# A helical minibinder on a DUF305 protein

The surface this binder covers is mostly helical. Leucines and methionines form a greasy strip, small residues leave room for large side chains, and polar groups line the edge before a loop takes over. It belongs to a DUF305 domain-containing protein from Pseudomonadota. All structures and binding effects described here come from computation rather than measurement.

Target: MKTIRQAAAALTLGALMIAAPASAEPMKGHGDHDMVMHHMHVMILHASEMAAEGGNLLMLGDMGMAPGVDEQTRHHGAMMLDGAEKVLNEVIDSPTMAAMHKAGMSPEQSKEMAYVHDLAQSVRRTIALIRAMPKVKPMAMEGMSH

Starting binder, 67 residues: RRRARERRLRRRAGRTRREQLEELLKDLNAANDELEKVAKEHPDDPKKLADAWDEIADILDEFVDAA

Co-folded model of the target and the binder:
């Protein structure tokens, strides 16, 4: 978290890489590609946080420990999962990334785009799995607490 | 689960940032497979379901922290 901000070189990797390889070849569209990939990574990281927190809220609400509030907790978790899924769909179906692919990419750029697609699809699958997870009654209450 | 987290962190030590992120994706895919399997084979076992989800959530947090 804070060390990641000091290593903001990670989120500025594209910027530092652009500055560092000033004479590297060939750099056709390299700056645009790096910035798009940076935005997509940030969007996926945000969606990942929302997915983890949303899933945790669903499980917390299912414990039934706060009568009258449990439903609100589950609802908020579901809203976070909805938001995360929408972000991931925008990454996966990005017209900008599709256009970049058609315009041609270096092998390194193609690998990066494939990684971004695979990551977004994996987090989207996580959301689908938590939504489909069996709800066991009254087991969640009886099996964990009295 | 703490042992699994510690094992994952040890595997990532000494790798470049890109390599760490790729390993995290492999870990997430494996954890998704495990939750899917537990949900199919043990749908009435809340402890196994919770443990499988907790693993996924931990990996997502590690991914956010690594980036």
């Amino acid at each position: 978290m804070k060390t990641i901000r000091q290593a903001a070189a990670a989120l500025t990797l594209g910027a530092l890489m652009i500055a560092a390889p000033a004479s590297a070849e060939p750099m056709k569209g390299h700056g645009d590609h790096d910035m798009v990939m940076h935005h997509m990574h940030v969007m996926i990281l945000h969606a990942s946080e929302m997915a983890a927190e949303g899933g945790n809220l669903l499980m917390l609400g299912d414990m039934g420990m706060a009568p009258g509030v449990d439903e609100q907790t589950r609802h908020h978790g579901a809203m976070m999962l909805d938001g995360a899924e929408k972000v991931l769909n925008e990454v996966i179906d990005s017209p900008t990334m599709a256009a970049m692919h058609k315009a041609g990419m270096s092998p390194e750029q193609s690998k990066e785009m494939a990684y971004v697609h695979d990551l977004a699809q994996s987090v989207r699958r996580t959301i689908a799995l938590i939504r489909a997870m069996p709800k066991v009654k009254p087991m969640a209450m009886e099996g964990m607490s009295h | 689960r703490r042992r699994a987290r510690e094992r994952r962190l040890r595997r990532r030590a000494g790798r470049t940032r890109r390599e760490q992120l790729e390993e995290l994706l492999k870990d997430l895919n494996a954890a998704n497979d495990e939750l899917e399997k537990v949900a199919k084979e043990h749908p009435d076992d809340p402890k196994k379901l919770a443990d499988a989800w907790d693993e996924i959530a931990d990996i997502l947090d590690e991914f956010v922290d690594a980036a």

The binder makes contact mainly through its second and third helices. Each mutant is built on the running best, initially the starting binder, and compared with it. Changes always refer to binder residues.

## The contact helices and nearby loops

L35W and E36I in helix 2, with F63Y in helix 3, are predicted to weaken binding greatly. Originally, L35 rests against the target's L129 and M133, E36 forms a salt bridge with target R125, and F63 sits among target I44, L45, S48 and L119. The mutant cannot be placed reliably, so its contacts are unknown. Added bulk, lost charge and a hydroxyl in a greasy site are all plausible costs.

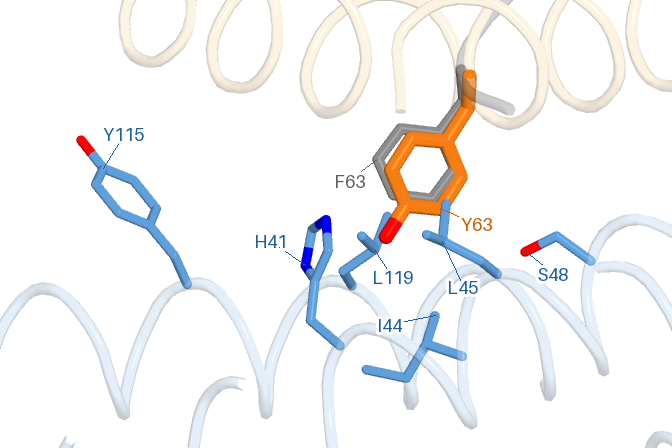
F63Y near the target's I44, L45, S48 and L119, with the old side chain gray, the new one orange and target residues blue. These views use one predicted model apiece and draw its polar contacts as dashes; the text counts only contacts that most of the models share.

With E36Q, P43V and L49D, predicted binding is sharply reduced, and again no dependable complex emerges. Glutamine lacks the charge that pairs E36 with target R125. The binder's loop residue P43 and helix 3 residue L49 normally meet target P134, and L49 also covers M133, a nonpolar patch that probably suits aspartate poorly.

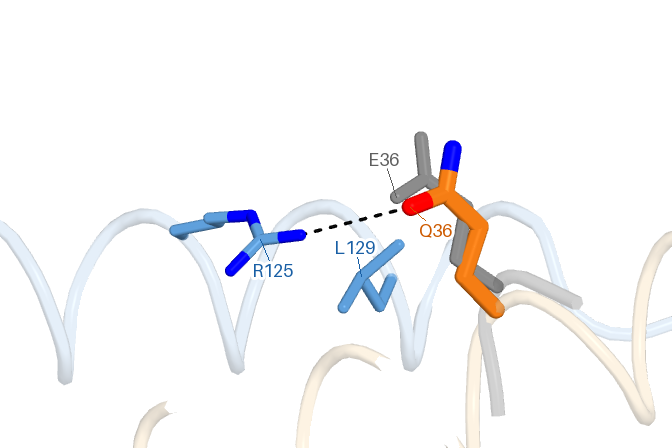
E36Q beside the target's R125 and L129.

A13R, P46R and A50W leave predicted binding essentially unchanged. Loop position 13 has no lasting contact either way. In helix 3, P46 and A50 only graze the target, whereas R46 reaches its V136, M139, K137 backbone and E142, and W50 lies against its M59 and M63. Binder N32 loses a hydrogen bond to target S122. Extra contacts need not bring a predicted gain.

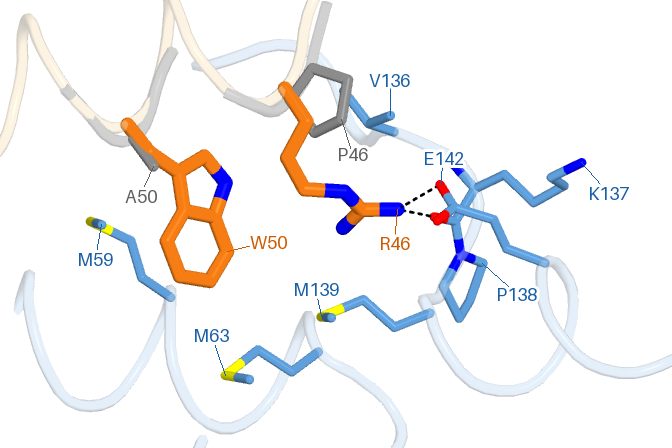
P46R and A50W with the target's M59, M63, V136, K137, M139 and E142.

The predicted effect of A13R, T16S, D33E and A50W is about neutral. Loop positions 13 and 16 stay clear of the target, and W50 again finds the two methionines. E33 drops the salt bridge that D33 makes from helix 2 to target R125, while binder F63 leaves target L45. Either these losses matter little or the tryptophan offsets them.

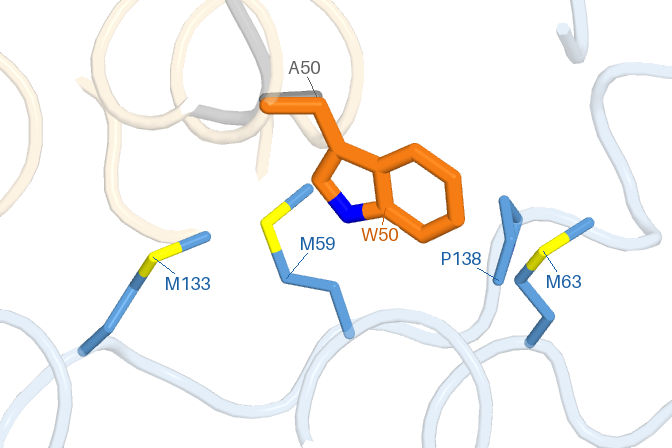
A50W near the target's M59 and M63.

## The polar middle of the interface

Together, E22D, N32Q, D65V and A67V are expected to hurt binding. In helix 2, N32 hydrogen-bonds to the target's S122 and T126. The longer Q32 keeps those bonds and adds one to R125, but packing is lost between it and target T126, and between binder L35 and target L129. Position 22 remains marginal, 65 stays out of contact, and 67 still touches target L45.

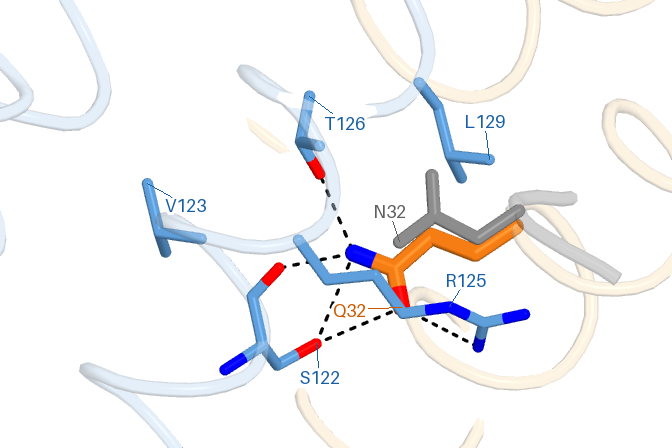
N32Q among the target's S122, R125, T126 and L129.

Predicted binding is about the same with R15G, N32Q and A66L. Positions 15 and 66 make no lasting contact before or after, and Q32 repeats its trade of packing for a hydrogen bond. Glutamine therefore seems tolerable, and the previous decline may involve its companions, although the contacts do not show how.

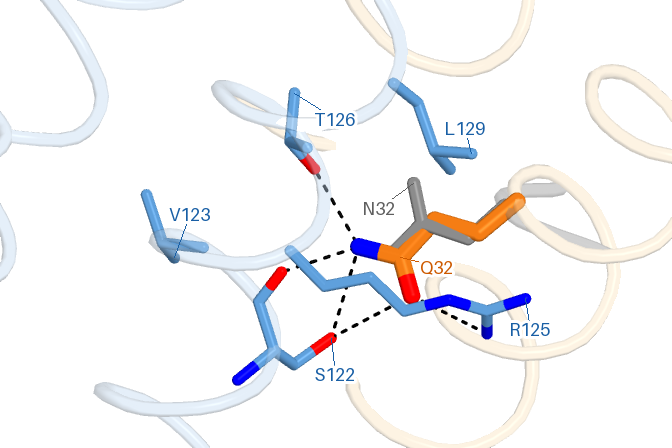
N32Q with the target's S122, R125 and T126.

## The hydrophobic patches on either side

L21K, L25I, P43M and P46K have a strongly negative predicted effect, leaving no trustworthy binding arrangement. The original helix 2 leucines share the target's Y115, and L25 also meets D118 and L119. Lysine brings charge to this patch, while isoleucine branches near the backbone and may fit differently. The mutant also replaces both prolines facing the target's loop, so the cause is unresolved.

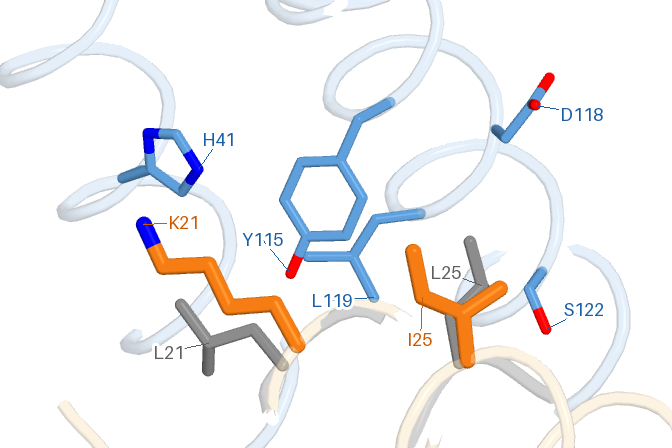
L25I and L21K near the target's Y115, D118 and L119, with the mutant overlaid on the earlier pose.

L25F, P43A, A50K and V64D are predicted to weaken binding substantially. F25 trades the target's Y115 for S122, and binder L21 loses Y115 too. Binder W53 and I56 both lose target T126. A43 still meets target P134, and K50 holds nothing. In helix 3, D64 replaces a nonpolar contact with a negative charge beside target E49, which probably repels it.

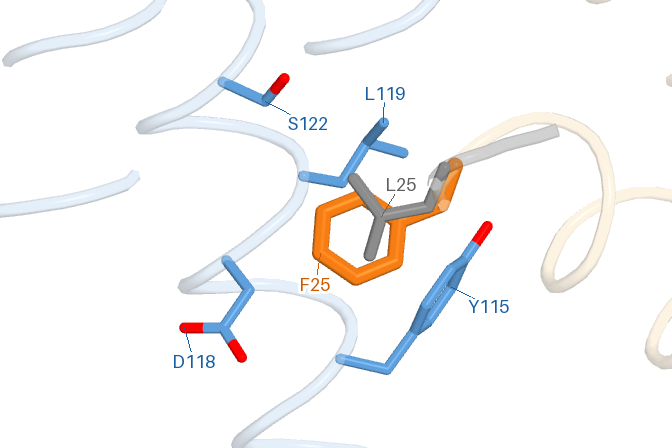
L25F beside the target's Y115, D118, L119 and S122.

With R18Q, P46S and F63I, predicted binding is improved. Position 18 in helix 2 only brushes the target either way. S46 touches target V136 and hydrogen-bonds to the K137 backbone. The smaller I63 retains only target L119, while binder V64 gains target L45 and N32 loses a bond to target S122. A compact side chain at 63 may let the helix settle more comfortably, but no change is tested alone. All three carry forward in the new running best.

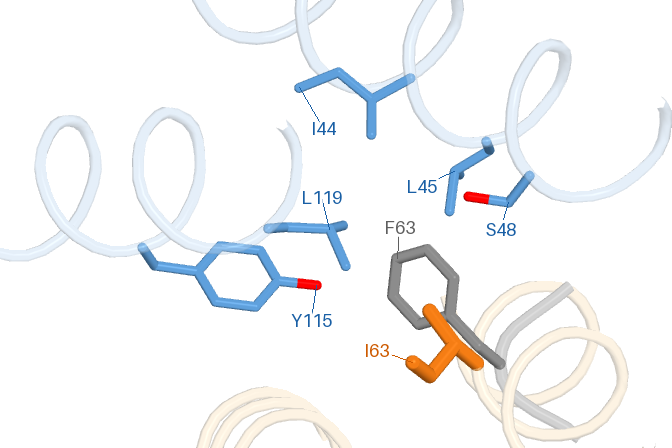
F63I with the target's I44, L45, S48 and L119.

E22D, N29H, D33E and L35K, all in helix 2, are expected to hurt badly, and the mutant has no reliable placement. In the running best, E22 pairs with target K111, N29 hydrogen-bonds to S122, and D33 pairs with R125. D33E appeared earlier in a neutral mutant, which shifts suspicion elsewhere, particularly to a lysine facing the target's nonpolar L129 and M133.

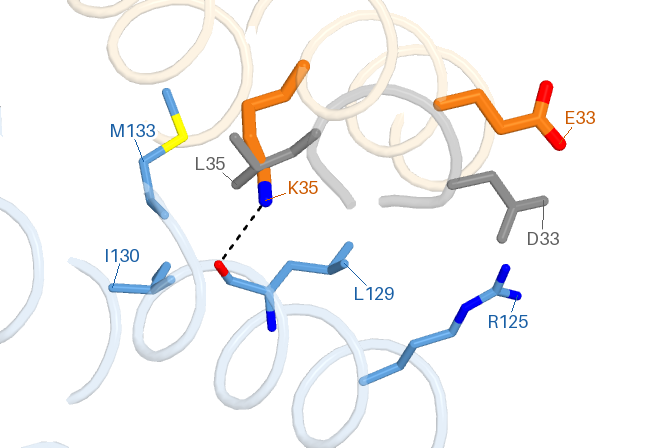
L35K and D33E near the target's R125, L129 and M133.

Predicted binding is much reduced by L25Y, S46K and L60F. Y25 keeps the leucine's partners. K46 exchanges the target's V136 and K137 for M139, and binder L49 loses target P134. In helix 3, L60 touches target A52, whereas F60 also reaches S48, V123 and T126. The rings may crowd the interface, though the contacts alone cannot establish that.

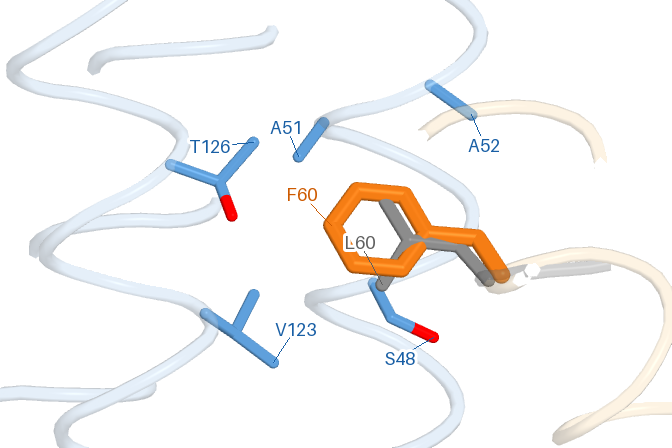
L60F among the target's S48, A52, V123 and T126, with the old binder overlaid on the new pose.

For Q18Y, L49E and I63Y, the predicted effect is strongly negative. Y18 gains a hydrogen bond to target E112. Y63 gains one to H41 and recovers the phenylalanine's former neighbors. Binder E49, however, keeps only M133 of the leucine's partners, losing target P134 and V136. Placing charge on that patch may outweigh the additions, and the bulk of Y63 could also be costly.

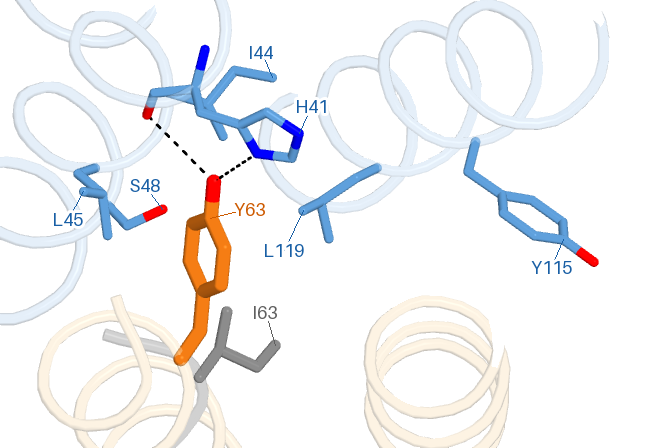
I63Y among the target's H41, I44, L45, S48 and L119.

## Helix 2 and the target's arginine

N32W, D33Y and A67V are predicted to weaken binding severely. No credible complex shows where the new side chains sit. Tryptophan probably cannot reproduce the close hydrogen bonds of N32 to target S122 and T126, and tyrosine cannot form a salt bridge to R125. Valine remains a plausible partner for target L45.

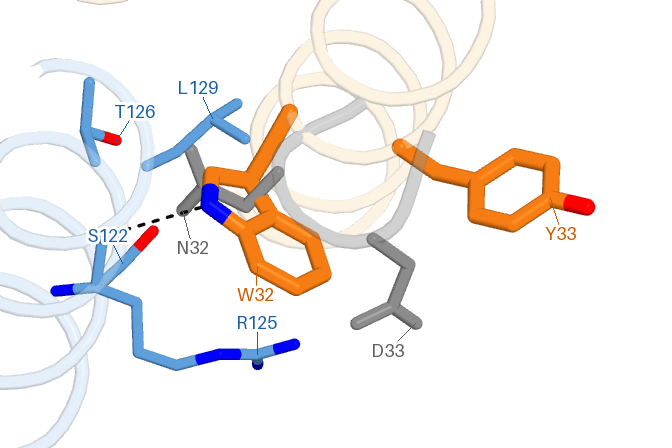
N32W and D33Y beside the target's S122, R125, T126 and L129.

L21I, D33R, A39V and P43F are expected to hurt considerably. The binder shifts: position 21 moves from the target's Y115 to V136, and 43 from P134 to H41. Position 39 grazes target L16 instead of P134, while binder L25 and L28 lose partners. R33 has no lasting contact, and repulsion from target R125 may encourage the move.

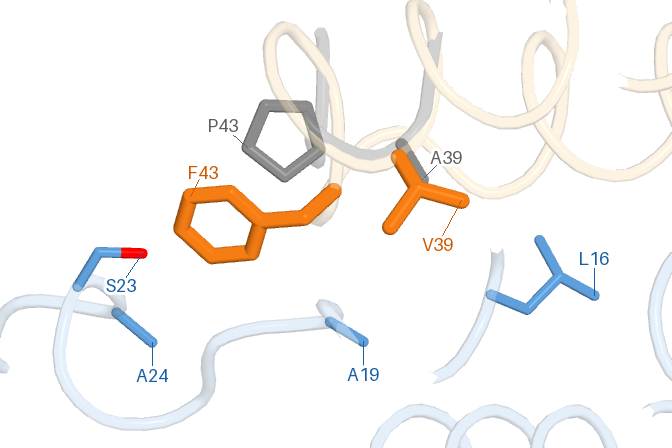
P43F and A39V near the target's L16, A19, S23 and A24, with the old binder overlaid on the new pose.

## Helix 3 and the charged rim

With E22L, E36Q, L49N and I63Y, predicted binding is greatly reduced, and the binder's position is uncertain. The changes remove the charges paired with target K111 and R125, put a polar amide where leucine covered M133, P134 and V136, and restore a ring near L119. Any of these could contribute.

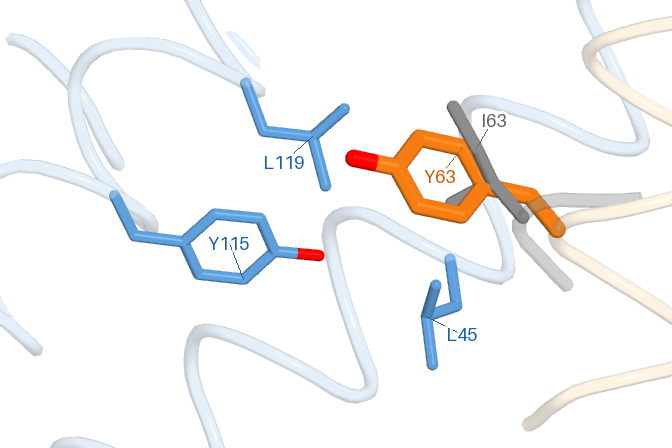
I63Y near the target's L45, Y115 and L119, with the mutant overlaid on the earlier pose.

R17K, E23M, V64K and D65E are predicted to strengthen binding. Positions 17, 23 and 65 have no lasting target contact before or after. K64 replaces the valine's packing against target L45 and E49 with a salt bridge to E49. That pairing is the likeliest explanation, consistent with the poor prediction for the mutant carrying aspartate here, though it is not isolated. All four changes are kept.

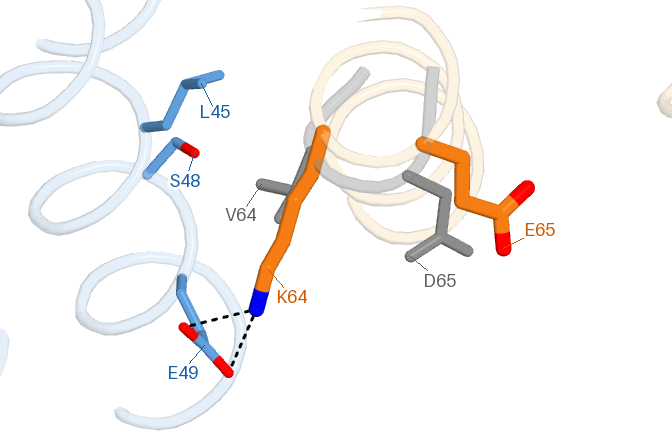
V64K and D65E near the target's L45, S48 and E49.

## The whole interface

The best design overall carries R17K, R18Q, E23M, P46S, F63I, V64K and D65E. Its predicted binding is improved over the start, and its interface is modelled with confidence.

Final binder: RRRARERRLRRRAGRTKQEQLEMLLKDLNAANDELEKVAKEHPDDSKKLADAWDEIADILDEIKEAA

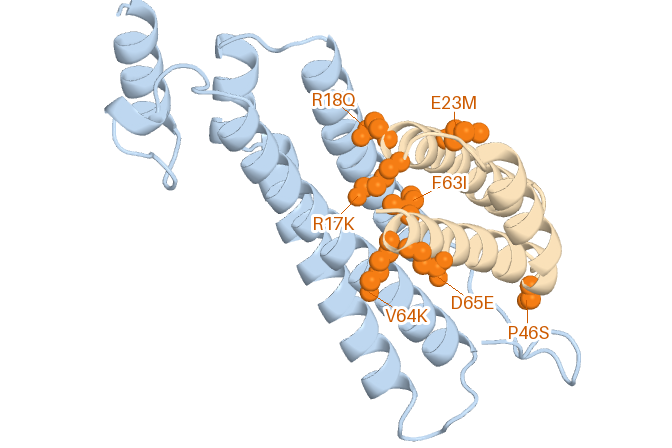
The final complex, with the target pale blue, the binder pale orange and side chains that differ from the start as orange spheres.

The predictions favor a hydrophobic face of moderately sized side chains: binder L21 and L25 at target Y115, L35 at L129 and M133, P43 and L49 at P134, and isoleucine at 63 against L119. The large W53, never varied, spans the target's A52, G55, M59, T126 and I130.

Polar positions appear to need matched partners: amides at binder 29 and 32 for the target's S122 and T126, acids at 36 and perhaps less critically 33 for R125, serine at 46 for the K137 backbone, and lysine at 64 for E49.

Although the changes always come in groups, the predictions argue against polar residues at binder 49, replacing L25, L35 or P43, large rings at 32 or 60, tyrosine at 63, and like charges facing the target's R125 or E49.